An arginine sits on one of the helices of our target, a response regulatory domain-containing protein, and the starting antibody Fv surrounded it with aromatic side chains. The structures and outcomes here all came from computation, and none was measured.

Target: MVGSRPMEILLVDDSRGDARLVKEALREEAPLDTLHHVIDGVEAMAFLHRNGAYADKPRPDIVLLDLNMPKMDGREVLRAIKSDPSLKTIPVVTLTTSTQREDVDYCYSTGVNAFISKPVNLDDFIHTVRQFKQFWLSVATLPHPHAA

Starting design: VH: EVQLQESGPSLVKPSQTLSLTCSVTGDSIEIWYWSWIRKFPGNKLEYMGYIGEFGRTDYHPSLKSRISITRDTSKNQYYLQLNSVTTEDTATYYCASDDINVWGAGTTVTVSS VL: DIVLTQSPATLSVTPGDSVSLSCRASQSVDLHLHWYQQKSHESPRLLIKYISYRVSGIPSRFSGSGSGTDFTLSINSVETEDFGMYFCQQSLGDIFTFGGGTKLEIK

This is the structural model for those sequences.
């Protein structure tokens, strides 16, 4: 009902395949939302700080974050976001292959807004992404883009 | 709706550079991934590479030394440049969107002296 | 490099026959296996995505199955418009790869 406004989503995931699957799941329900994909934490921080090639890109409304990535992994990205006064109000939700309890505990202690593990089968994966979209992008009220 | 159209020469001589243009309508090439794919006379398909959001590229390992994919966002076009072609590069060349969900019609390029 | 091996290379059938096309990956591709059809003088057309998810508008006689490294495209009761090339494609890697194709032809 409420809030079908176009949203800017930053997906941080080193798998182009999983990113494509996320895009497919979102496209069927909200074709106006923009999904931006970066492949590691270094690119994620450059995007969030609007450095270099990302200088003209929008501030994301929400970050969808994988933990296991090369260079700067998702745990480091989460910490960097939540320790930065200009970024910490951006919701961060994991979508990760990890099911480890210590990762769940770490992320919540660091300030993650939700922890979602990637389902192993297609139907559950699609359903999970659609539930993420429904709650975070249609039901929840997100911070104003300039709140940084 | 998204539409892609390839343009460029149909005949290129060995050792020259093959240059093709993909013109895109209905979507912005500044977002997500845009690809070049070719089909050889024996009906084999090869994913040549992509240009992604913010201009990031990657290429098939066998082509890395001689391929370049670039773009002009003001024209909503992206380009293939394949250097030092041989007769083995004779193929139908396609551009494709959304990680190959929508394809251009293809353009056949013959490499021959 | 993820290699996809399709078999058979050619499958000659009579309309009404049911067929299965095989695709074998050199390593697990998880969910990231897709099937394309290419008819003469046309661009490839996506039939099945993510192993078994039929694209909207594709007839129900097409179905996909498999897991791990072994995947199958099934066509129940082949129709005359189904003749052509069929390719599997993986999208797990940063650079996608295609199988060598199976030609479905009239007997």

HC and LC mark the antibody's heavy and light chains, numbered sequentially rather than by an antibody scheme. That arginine is target Arg16. Nearby, the heavy chain reached a strand carrying target His36 and His37, while the light chain covered target Leu21 and Leu122.

The first variant combined HC Y33Q, HC F54M and LC F96L. HC Tyr33, in CDR-H1, had packed against target Arg16 and hydrogen-bonded to His37. HC Phe54 lay against target Phe47, Tyr54 and Lys57, and LC Phe96 against Arg16. The bottom line was much poorer predicted binding. No reliable pose emerged, perhaps because so much aromatic surface vanished at once.

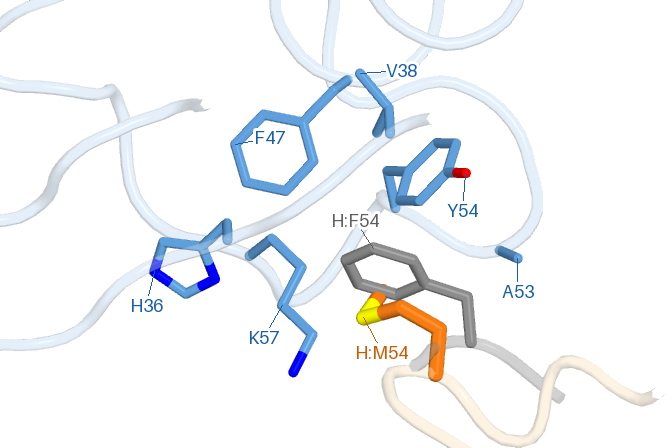
HC F54M near target Phe47, Tyr54 and Lys57, with the old side chain gray, the new one orange and the target's residues blue. In every panel, a dashed line is a polar contact in that particular model; the text goes by what most predictions agree on, which may be fewer bonds.

HC Y33N, Y50R and F54L revisited two of those rings and replaced HC Tyr50, another neighbor of target Arg16. Against the starting design, this variant ranked far lower for predicted binding. Its pose was also uncertain, though an arginine beside Arg16 could plausibly cause repulsion.

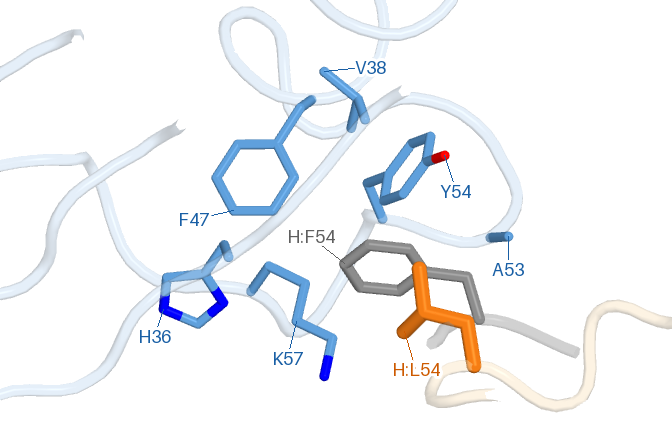
HC F54L beside target Phe47, Tyr54 and Lys57.

HC Y33W came with HC D98K and LC Y50W. HC Asp98 had formed a salt bridge with target Lys23, and LC Tyr50 had touched Leu21, Glu24 and Leu122. The computed change in binding was a large decrease. With no dependable pose, crowding and charge reversal remained only suspects.

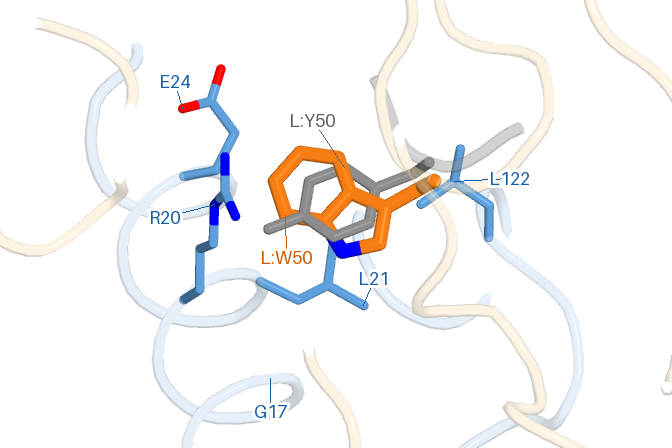
LC Y50W near target Leu21, Glu24 and Leu122.

HC I31N, Y33L and R56V changed a residue without steady contacts, the tyrosine at target Arg16, and an arginine resting on target Ile39. Relative to the start, they sharply lowered predicted affinity. The complex could not be placed confidently, and the starting sequence remained the working design.

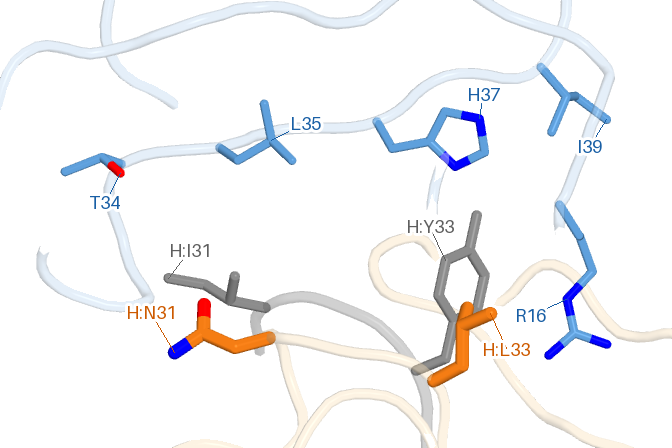
HC Y33L and I31N near target Arg16, His37 and Ile39.

Next came HC N101D, LC Y53H and LC V55A. Of the old residues, only LC Tyr53 had steadily touched the target, at Leu122. The predicted effect was stronger binding, and this became the working design. LC His53 kept that contact, while HC Glu53 gained a salt bridge to target Lys57. The mutated residues made no new contacts, leaving the cause unclear.

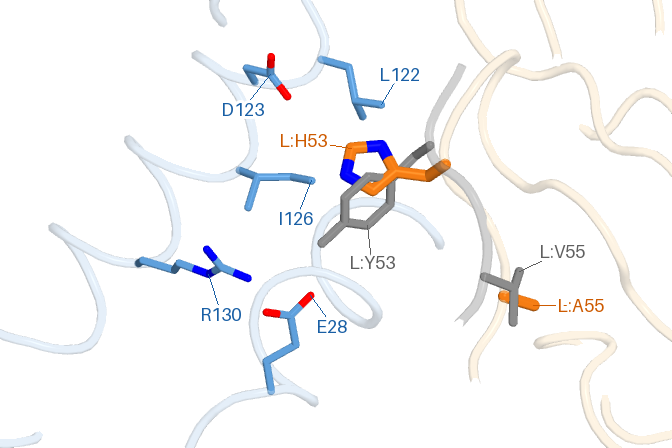
LC Y53H and V55A near target Leu122 and Asp123.

HC I100L and LC G93E, both at positions without steady contacts, accompanied LC L31F, whose leucine had touched target Leu122. Predicted binding improved, and all three were carried forward. LC Phe31 reached both Leu21 and Leu122, suggesting that a larger ring covered this hydrophobic patch better, though it was not tested alone.

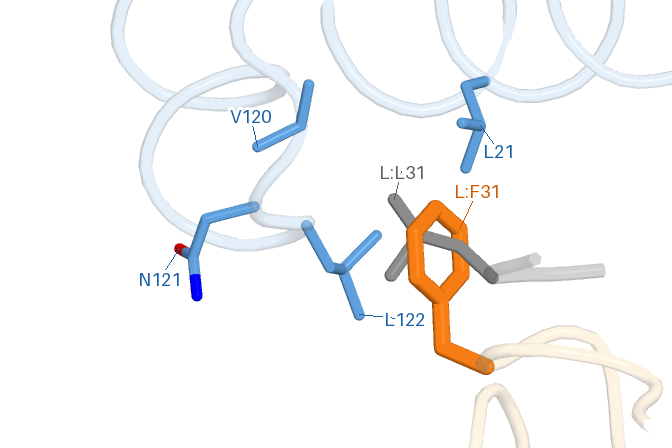
LC L31F beside target Leu21 and Leu122.

The following variant carried HC Y33D, HC E53N and LC Y50P. HC Tyr33 had held target Arg16 and His37, HC Glu53 had engaged His36, His37 and Lys57, and LC Tyr50 had covered the leucine pair. It ranked far below the working design in predicted binding. HC Asp33 formed a salt bridge with Arg16 but lost His37, and HC Asn53 kept only a bond to the His37 backbone. The new charge pair apparently could not offset the losses.

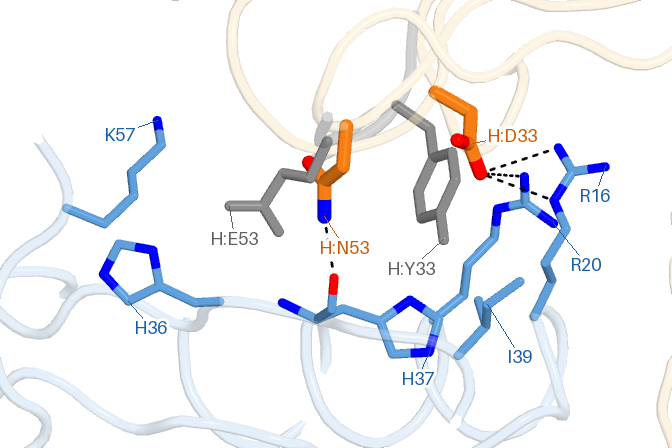
HC E53N and Y33D near target Arg16, His36, His37 and Lys57.

HC E53Q removed the charge facing target Lys57, while LC D30E and R54S changed residues with no steady contacts. Computed binding showed essentially no change, and the working design stayed. HC Gln53 still hydrogen-bonded to target His36 and the His37 backbone, and HC Glu30 picked up a salt bridge to Lys57, possibly compensating.

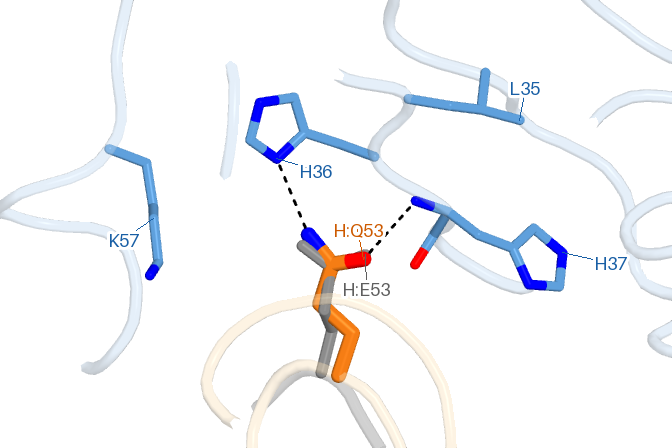
HC E53Q beside target His36, His37 and Lys57.

HC E53Q returned with HC I31S and LC F96P. HC Ile31 had come to rest on target Thr34 and His36, and LC Phe96 on Arg16 and Arg20. The trio raised predicted affinity and was kept. The new serine and proline only grazed the target, but HC Gln53 bonded to the backbone of target Leu35 and His37, and LC Asp94 gained a salt bridge to Arg16. Since E53Q had appeared in a neutral variant, the smaller side chains may have helped by letting their neighbors settle.

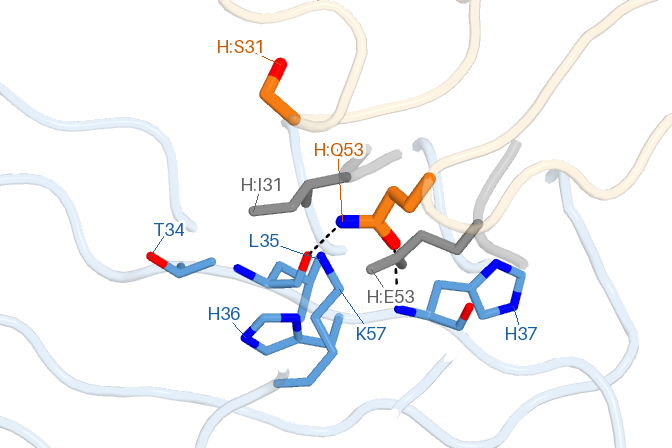
HC E53Q and I31S along target Thr34, Leu35, His36 and His37.

HC D98N and D99Y were joined by the reversion LC F31L. HC Asp98 now bridged to target Arg16 and Arg20, HC Asp99 sat near the like-charged Glu24, and LC Phe31 covered the leucines. Binding was expected to weaken. HC Tyr99 packed on Arg20, but the Asp98 salt bridges and the LC Phe31 contact with Leu21 disappeared, probably outweighing any relief from repulsion.

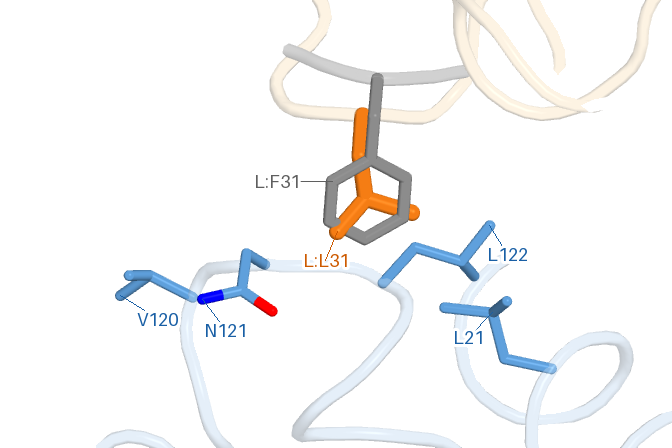
LC F31L near target Leu21, Asn121 and Leu122.

HC Y33H altered the ring at target Arg16, while LC F31M and Y50P replaced both rings over Leu21 and Leu122. Predicted binding came out far poorer. HC His33 kept the hydrogen bond to target His37 but no longer packed on Arg16, and LC Pro50 lost Leu21. Although LC Met31 extended to target Phe125, the lost packing may have mattered more.

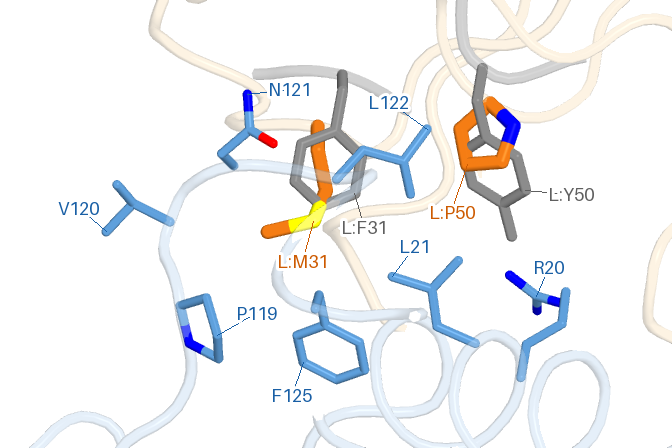
LC F31M and Y50P near target Leu21, Leu122 and Phe125.

HC Y33L, HC Y50E and LC Y50L removed two tyrosines from target Arg16 and one from the leucines. Compared with the working design, the variant ranked much lower for predicted binding. LC Leu50 kept both leucine contacts and HC Glu50 formed salt bridges with Arg16 and Arg20, but HC Leu33 only brushed Arg16 and LC Asp94 lost its salt bridge. Charge again seemed a poor substitute for aromatic packing.

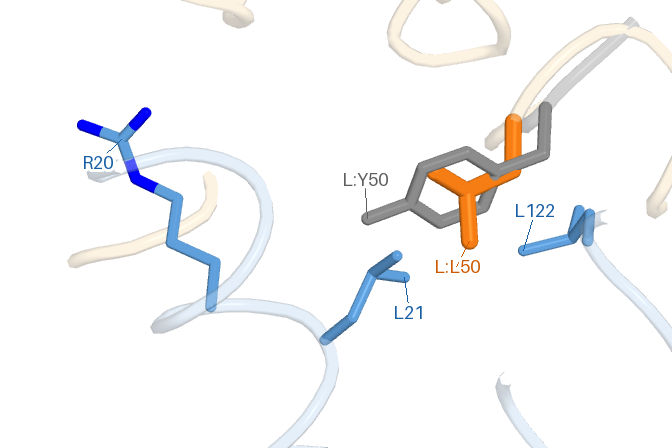
LC Y50L beside target Arg20, Leu21 and Leu122.

HC F54V shrank the ring lying against target His36, Phe47, Tyr54 and Lys57. With it came LC D30G, at a position without steady contacts, and LC Y50R, over the leucines. The predicted change in binding was negligible, so none was adopted. HC Val54 touched only target Ala53 and Tyr54, while LC Arg50 kept both leucines and added a salt bridge to Glu24. Either both positions were tolerant or their effects cancelled.

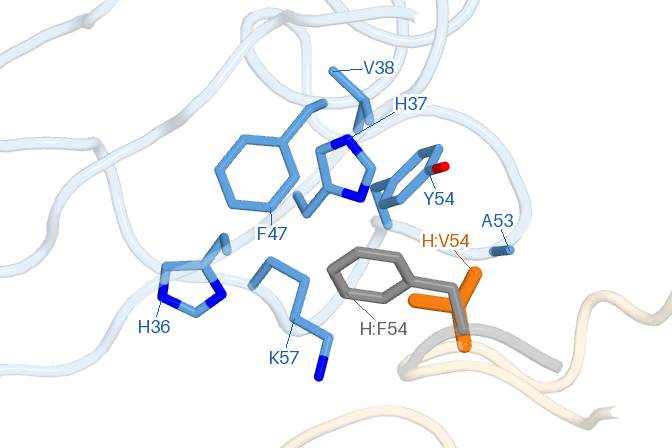
HC F54V near target Phe47, Ala53 and Tyr54.

HC D98V removed the acid paired with target Arg16 and Arg20, LC Y50I replaced the ring on the leucines, and LC P96W enlarged a residue that had only skimmed Arg16. Together they cut predicted affinity steeply. No trustworthy pose remained, so lost salt bridges and crowding near Arg16 could only be guessed at.

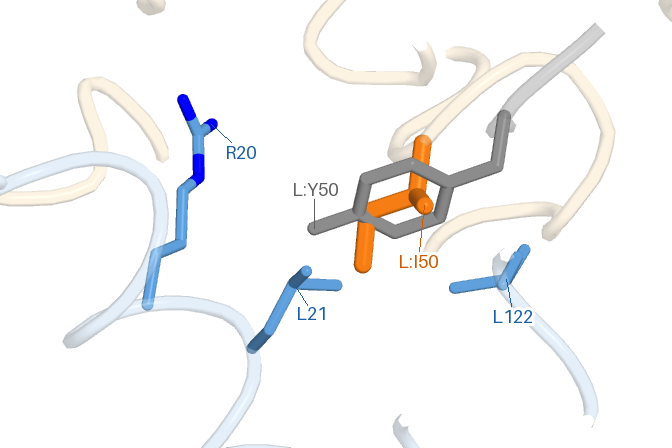
LC Y50I near target Arg20, Leu21 and Leu122.

HC Y50E, HC F54W and LC F31H changed the rings at target Arg16, the Phe47 patch and the leucines, respectively. The computed result was weaker binding. HC Trp54 kept its packing and added a bond to the target His37 backbone, and HC Glu50 again paired with both arginines. However, LC Asp94 let go of Arg16, perhaps displaced by the competing acid, and LC His31 lost Leu21.

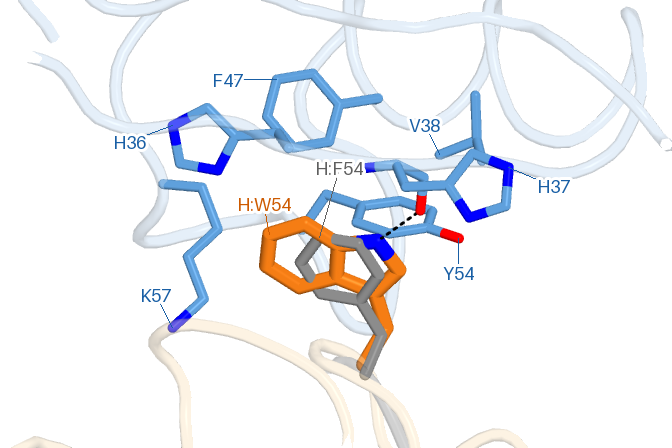
HC F54W beside target His36, His37, Phe47 and Tyr54.

The best design overall carried HC I31S, E53Q, I100L and N101D with LC L31F, Y53H, V55A, G93E and F96P. Its predicted binding was far better than the start's, with a confidently modelled interface.

Final design: VH: EVQLQESGPSLVKPSQTLSLTCSVTGDSIESWYWSWIRKFPGNKLEYMGYIGQFGRTDYHPSLKSRISITRDTSKNQYYLQLNSVTTEDTATYYCASDDLDVWGAGTTVTVSS VL: DIVLTQSPATLSVTPGDSVSLSCRASQSVDFHLHWYQQKSHESPRLLIKYISHRASGIPSRFSGSGSGTDFTLSINSVETEDFGMYFCQQSLEDIPTFGGGTKLEIK

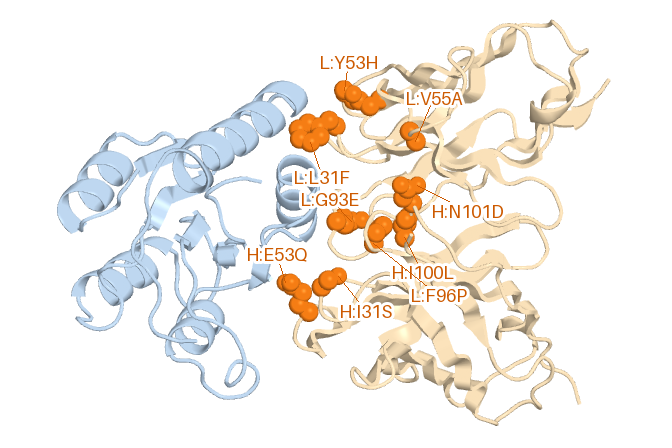
The whole final complex, with the target pale blue, the binder pale orange and side chains that differ from the start as orange spheres.

The predictions favor surrounding target Arg16 with both rings and acids: tyrosines at HC 33 and 50 for packing, and aspartates at HC 98 and LC 94 for salt bridges. HC Tyr33 looked hardest to replace, probably because it served both Arg16 and His37. Every variant that changed it fared far worse, though always with other mutations present.

Target Leu21 and Leu122 appear to want hydrophobic cover from LC Phe31 and LC Tyr50, with arginine a possible alternative at the latter. Along the target strand, the models favor a hydrogen-bonding side chain such as HC Gln53, alongside small HC Ser31 and the untested packing of HC Trp32. HC Glu30 supplies an acid for target Lys57, and HC Phe54 covers the Phe47 patch, though that ring may be negotiable. The predictions argue against trading the tyrosines around Arg16 for charges, neutralizing HC Asp98, or giving up the reach from LC 31 to target Leu21.